# Mutating a helical minibinder against a Ligilactobacillus phage protein

Target, a Ligilactobacillus phage protein or one domain of it: MDWEKFFKDVMNWMNAANIMLKNYPIDSAEYWKWVIDTTGRIEKRYDGHPLVVGIMVAIIRYQDEIAQDMIAKKESENAGVGV

Starting binder, 94 residues: SEERVERYVRAVRRGPEAEPRMRRFLRGPDGADFFRDLRRFARRAQRAVRDAEDGEATEEERELFGEDPRAAAQFLPQLIRFLERLAEEEEEEQ

Co-folded model of the target and the binder:
Amino acid sequence: MDWEKFFKDVMNWMNAANIMLKNYPIDSAEYWKWVIDTTGRIEKRYDGHPLVVGIMVAIIRYQDEIAQDMIAKKESENAGVGV
Amino acid sequence: SEERVERYVRAVRRGPEAEPRMRRFLRGPDGADFFRDLRRFARRAQRAVRDAEDGEATEEERELFGEDPRAAAQFLPQLIRFLERLAEEEEEEQ
Repeated sequence: MDWEKFFKDVMNWMNAANIMLKNYPIDSAEYWKWVIDTTGRIEKRYDGHPLVVGIMVAIIRYQDEIAQDMIAKKESENAGVGV
Repeated sequence: SEERVERYVRAVRRGPEAEPRMRRFLRGPDGADFFRDLRRFARRAQRAVRDAEDGEATEEERELFGEDPRAAAQFLPQLIRFLERLAEEEEEEQ
């Protein structure tokens, strides 16, 4: 298995996700459709290898954690600090 | 309540369905090679963060991790811990 190629695909995905987030909110339907579609394409590239599938699911969960953290941080900064 | 929540739940459910086969792979001889390669890759991400903060990011580091190595440096250790837990989860050994 060429796992380095897969790790590069994951890094490229994360970079693309950062670009997408400049155009779409992380809680938007457009972003999450893109997330599901593109993670699915990577899974198909590796024939649905169970490790690949599981890692792409972990990425999806990680994106959700980042989203919740960013929302909480933004609310804290807006709630009183700027006045 | 929204389609976003439904998509997330459906996607996450696929993980448990794959877990027995993931565990089998990770516990086999290919799993050790996988973890070694992944840990090595994660250490490169950590170095890339330091190099970028110092203004010394290499061309290789930019090619591997893009403009924001912090995302990789945060994600990869969490992925390793998840997979280690999955591989070490109590299962009858043969």

The site was largely helical. Binder helix 1 ran from target W32 to P50 and L51, helix 2 covered target W3 and F7, and helices 3 and 4 met target M11, with helix 4 continuing to I55 and Y62. All structures and outcomes here were predicted by computation, and none was measured. Each step was compared with the parent sequence, the best design up to that point.

## Step 1: L38V, G66L and F75L

The predicted verdict on these mutations was greatly reduced binding. Binder L38 had rested on target F7, and F75 on target M14, I59 and Y62, while loop residue G66 only grazed the target. The variant could not be placed reliably; shrinking two hydrophobic side chains may have left gaps.

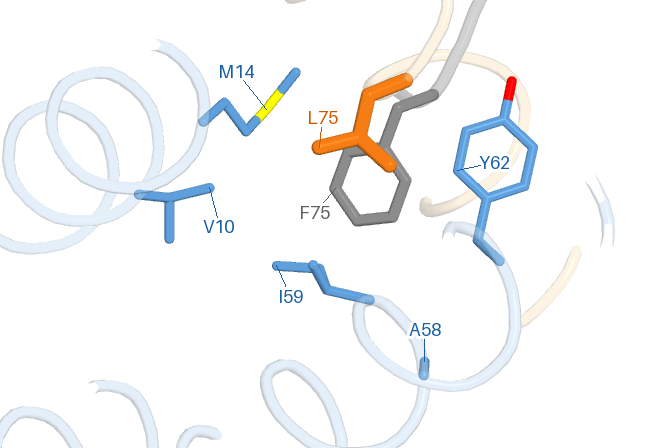
Binder F75L beside target M14, I59 and Y62, with the old side chain gray, the new one orange and target residues blue. These views use one predicted model apiece and draw its polar contacts as dashes; only those that persist from model to model count as bonds in the text.

## Step 2: A11S, M22L and F82H

This variant's predicted engagement with the target faded sharply, leaving no dependable model of the complex. Binder A11 had lain near target I36, V57 and I60, M22 against target P50, L51 and G54, and F82 against target A58. Two mutations brought polarity to nonpolar surroundings, but none could be blamed individually.

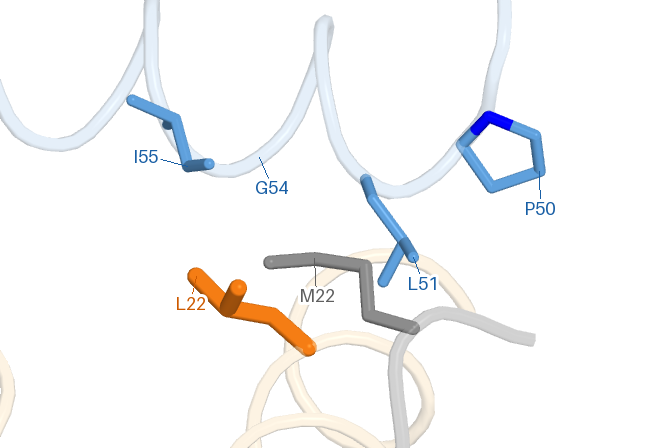
Binder M22L with target P50, L51, G54 and I55.

## Step 3: R4A, M22V and F75M

The binder with these mutations was a far weaker predicted hit than the parent sequence. Its position was uncertain. Alanine probably could not reach target W32 as R4 had, valine shortened residue 22, and methionine lacked the ring that F75 had laid against target Y62.

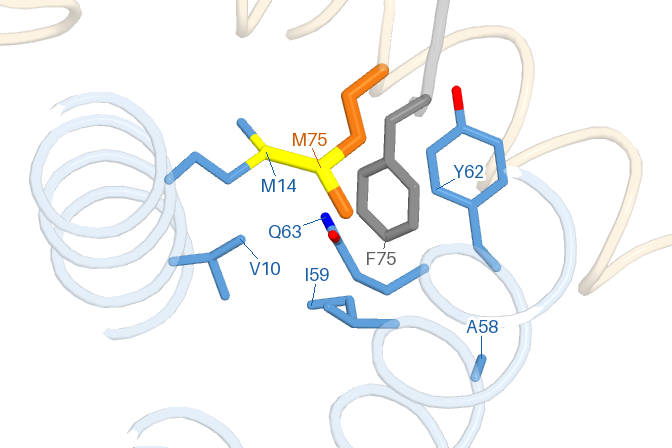
Binder F75M with target M14, I59 and Y62.

## Step 4: D37S, L64I and F82D

These mutations seemed to help predicted binding, and all three entered the parent sequence. In helix 3, I64 kept leucine's contact with target K8 and added M11, perhaps because its branching fitted better there. Binder S37 skimmed target W3 and F7 as aspartate had, while D82 gave up the contact with target A58. Binder F41 also gained target K8. No mutation could be credited alone.

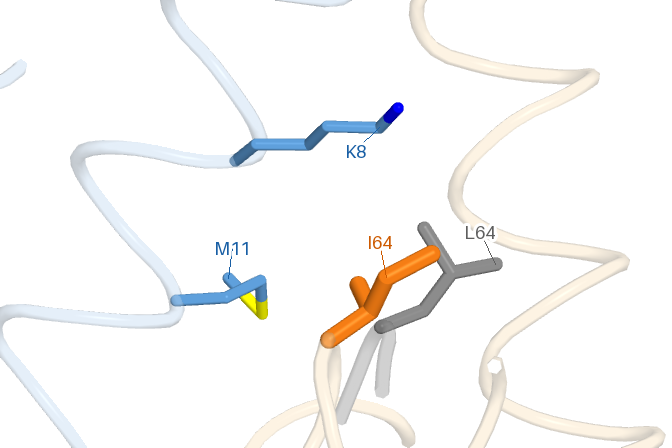
Binder L64I with target K8 and M11.

## Step 5: G15F, M22S and F65W

With these installed, the binder was predicted to be inferior. Binder F15 reached target G54, V57 and R61, S22 hydrogen-bonded to the backbone of target P50 and L51, and W65 stayed on target M11. However, binder Y8 lost target W32 and L76 lost target M11, suggesting that the added bulk displaced existing packing.

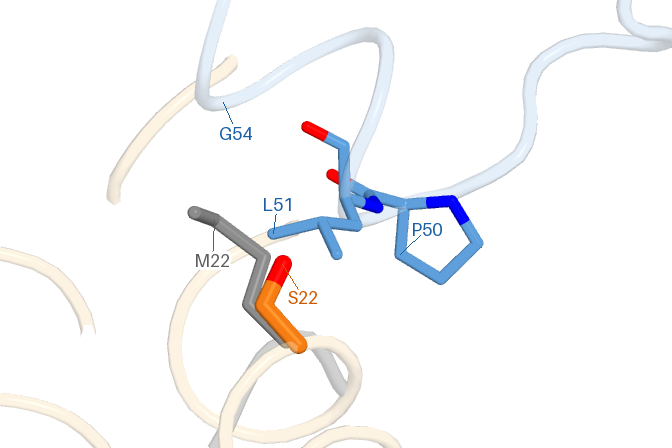
Binder M22S with target P50, L51 and G54.

## Step 6: A71M, A72K and L76V

Computed against the parent sequence, the outcome was about flat, and these helix 4 mutations were not kept. Binder M71 gained target Y62, and K72 lay along target M11 and M14 while hydrogen-bonding to N15. The shorter V76 nearly lost target M11, so gains and losses may have cancelled.

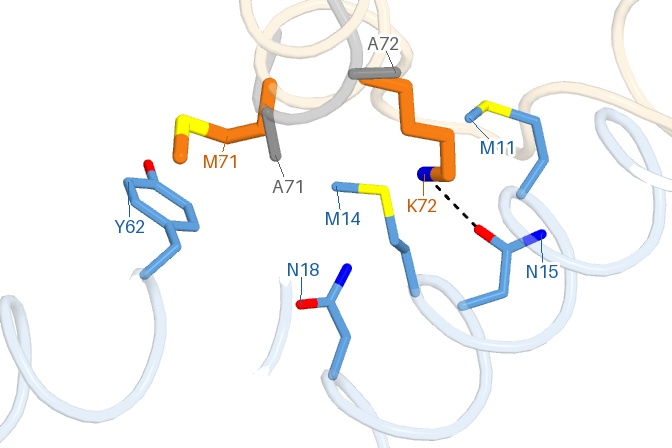
Binder A72K and A71M with target M11, M14, N15 and Y62.

## Step 7: F34D, F41M and L83Q

The verdict was a large fall in predicted binding, with no trustworthy placement. Binder F34 had sat among target W3, F7, L51 and I55, where burying an aspartate would be costly. The variant also lost the F41 ring and put polar glutamine where L83 had met target I55.

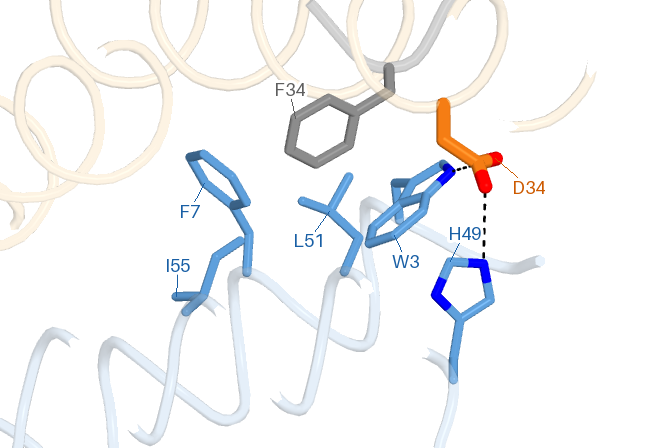
Binder F34D with target W3, F7, L51 and I55.

## Step 8: R14H, R21I and S37L

Engagement with the target was expected to weaken greatly, and no clear binding arrangement emerged. Binder R14 had formed a salt bridge with target E43, which the shorter, mostly neutral histidine was unlikely to sustain. Binder R21 had leaned on target P50, while S37 had been peripheral.

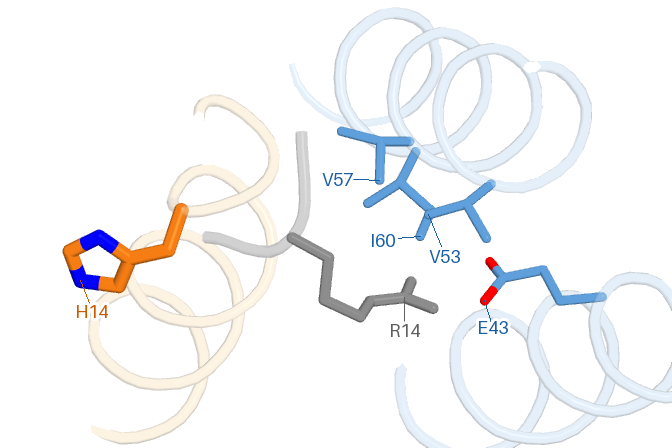
Binder R14H, laid onto the earlier design's pose, with target E43, V53 and V57.

## Step 9: R4Y, F41H and L79M

This binder was a much weaker hit in the prediction. Binder F41 had spanned target E4, F7, K8 and M11; histidine hydrogen-bonded to E4 and kept F7 but lost the other two. Binder Y4 left target W32, while M79 stayed on target I55. The new polar bond apparently could not offset the lost packing.

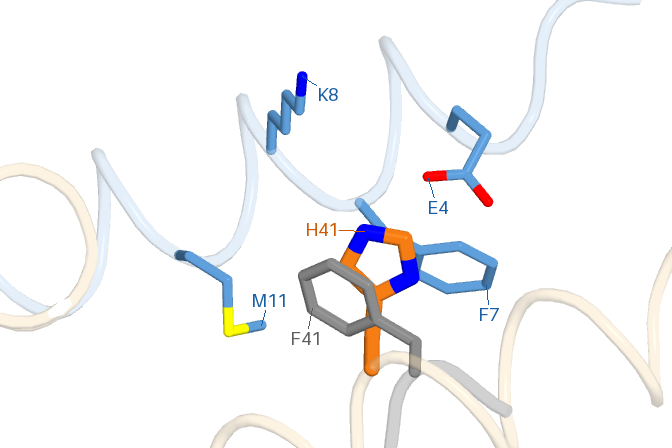
Binder F41H with target E4, F7, K8 and M11.

## Step 10: A11S, F41L and I64L

These mutations appeared to hurt predicted binding severely. Binder L41 retained only target F7, S11 made no stable contact, and the salt bridge from binder R44 to target E4 disappeared. Binder L64 still met target K8 and M11. Hydrophobicity alone seemed insufficient at position 41.

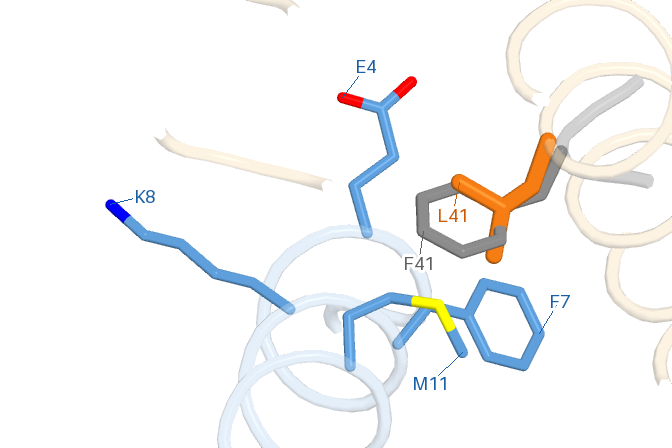
Binder F41L with target E4, F7, K8 and M11.

## Step 11: F41M, F65H and A71K

With these in place, the modelled binder was far inferior. Like leucine, M41 held only target F7. Binder H65 came off target M11, and K71 made only glancing contacts. Target M11 thus lost two aromatic partners, a plausible source of the decline.

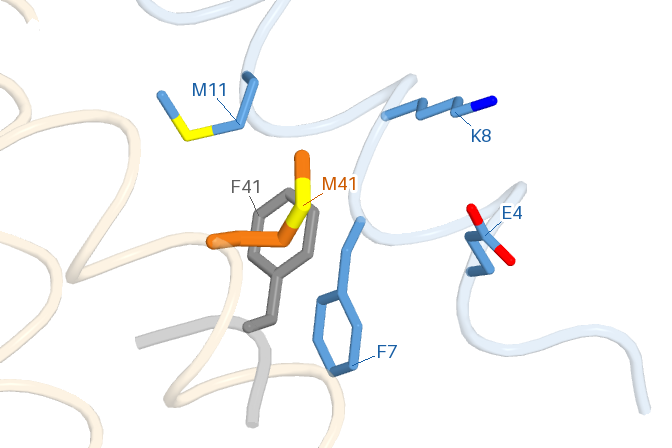
Binder F41M with target E4, F7, K8 and M11.

## Step 12: M22S, L38S and I64Q

The computed outcome was strongly negative for binding. Binder S22 traded its packing for a hydrogen bond to the target P50 backbone, S38 offered target F7 less nonpolar surface, and Q64 lost target K8 and scarcely reached M11. Three polar replacements probably left the site poorly covered.

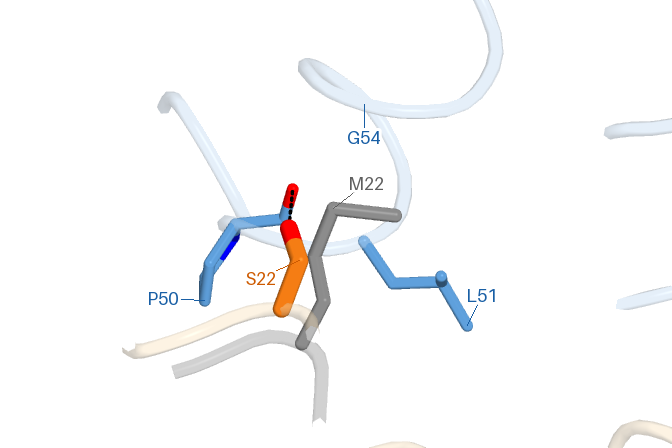
Binder M22S with target P50, L51 and G54.

## Step 13: M22A, S37D and I64L

The predicted verdict was reduced binding. Binder A22 kept target P50 and L51 but lost G54. The other mutations restored starting residues: D37 remained marginal, and L64 lost target M11. Undoing part of step 4 may have mattered as much as shortening residue 22.

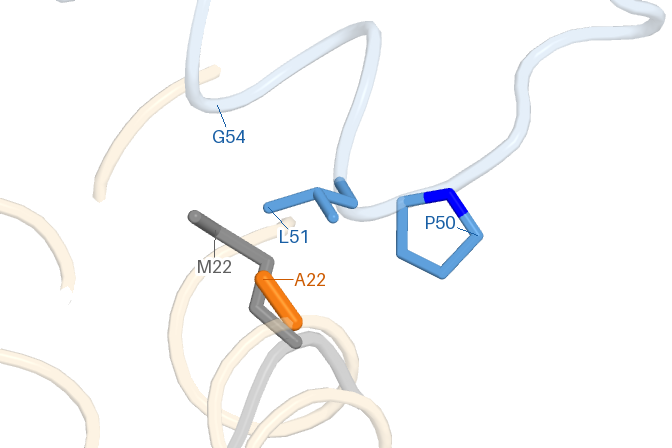
Binder M22A with target P50, L51 and G54.

## Step 14: P16E, A18V and Q78L

Predicted engagement intensified, and this variant became the parent sequence. Binder V18 settled against target P50 and V53, a nonpolar patch that alanine had only brushed. Binder E16 just reached target R61, and L78 made no lasting contact. Better filling at position 18 was a plausible cause, although removing a helix 1 proline could also have contributed.

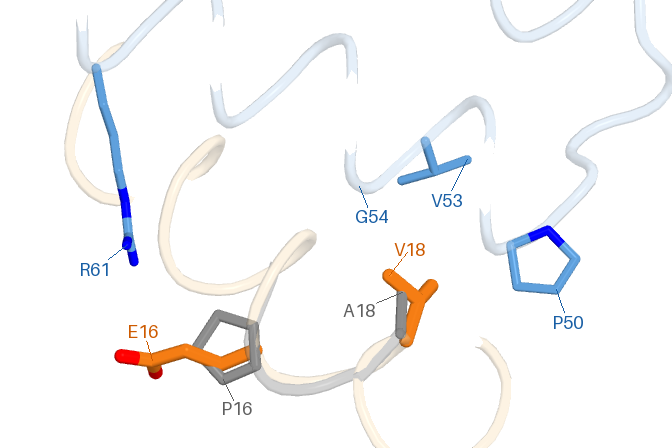
Binder A18V and P16E with target P50, V53 and R61.

## Step 15: V12F, R14A and F34Y

This binder was a far weaker predicted hit and could not be positioned with confidence. Alanine removed the charge that binder R14 had paired with target E43. Binder Y34 added a hydroxyl where phenylalanine had met hydrophobic residues, and F12 added bulk where valine had touched target R61.

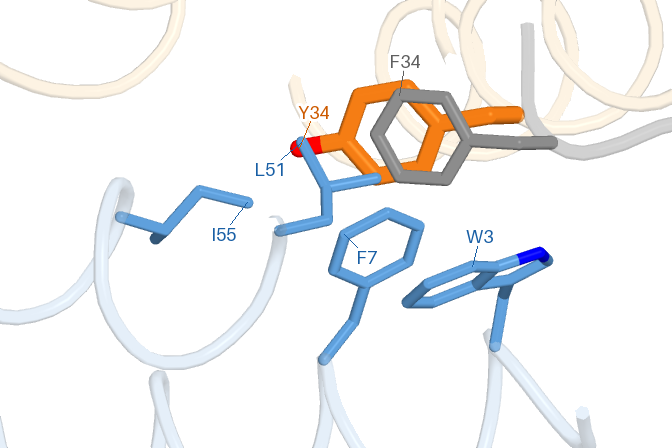
Binder F34Y with target W3, F7, L51 and I55.

## Step 16: R14M, F41H and E63Y

These mutations seemed very harmful to predicted binding. Binder M14 lost the salt bridge to target E43, and H41 again bonded to target E4 while releasing K8 and M11. Binder Y63 stayed peripheral. A new salt bridge from binder R40 to target E4 evidently did not compensate.

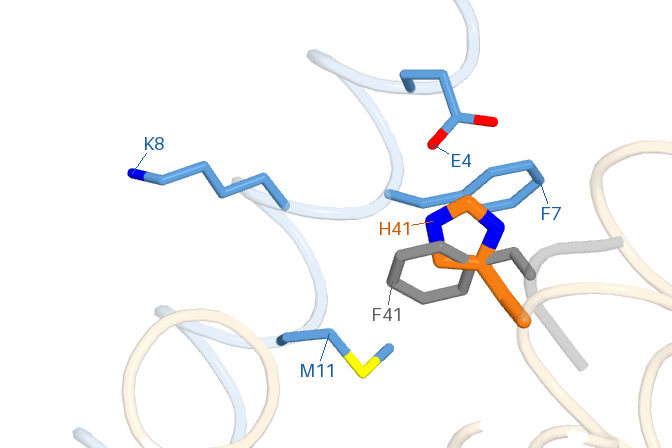
Binder F41H with target E4, F7, K8 and M11.

## Step 17: E3T, M22A and P77A

With these installed, the binder was predicted to be superior, and all three were kept. Binder A22 retained only target L51, and neither T3 nor A77 held a target contact. Binder L78 now packed on target Y62, perhaps because removing the neighbouring proline let helix 4 settle. Given step 13, M22A looked tolerable without being clearly beneficial.

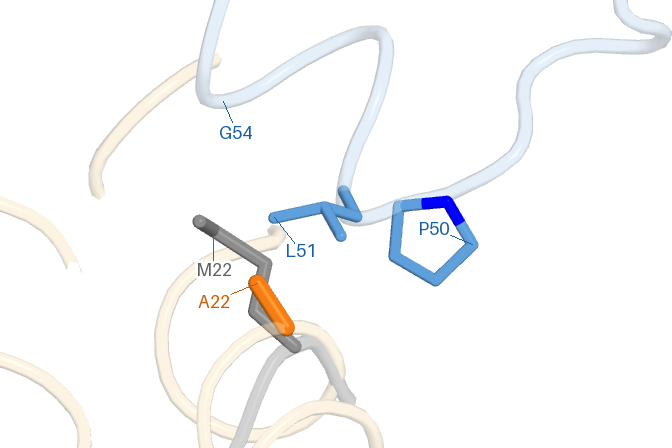
Binder M22A with target P50, L51 and G54.

## The final design

The best design combined the mutations of steps 4, 14 and 17. It was predicted to bind far better than the starting binder, and its interface was modelled with confidence.

Final sequence: SETRVERYVRAVRRGEEVEPRARRFLRGPDGADFFRSLRRFARRAQRAVRDAEDGEATEEEREIFGEDPRAAAQFLALLIRDLERLAEEEEEEQ

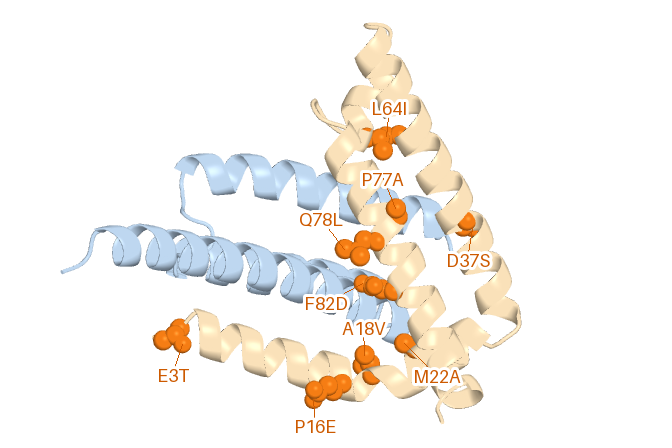
The final complex, with the target pale blue, the binder pale orange and side chains that differ from the start as orange spheres.

## What the target wants from a binder

The predictions favored a broad hydrophobic face built on binder phenylalanines: F34 among target W3, F7, L51 and I55; F41 across target F7, K8 and M11; and F75 against target M14, I59 and Y62. Every variant that replaced one fared far worse, although other mutations always accompanied the change.

Around these rings, the models favored nonpolar binder residues: I64, F65 and L76 on target M11, L38 on target F7, L79 and L83 on target I55, and V18 on target P50 and V53. Binder R14 supplied a salt bridge to target E43 and was never replaced without a large predicted loss. Binder R44 paired with target E4, while R4 and Y8 covered target W32. Position 22 could be as small as alanine, and position 82 accepted an aspartate, which finally hydrogen-bonded to target Y62.

The predictions argued against shrinking the central rings, placing polar groups on the hydrophobic face, removing the charge at binder position 14, or trading broad packing for a single hydrogen bond.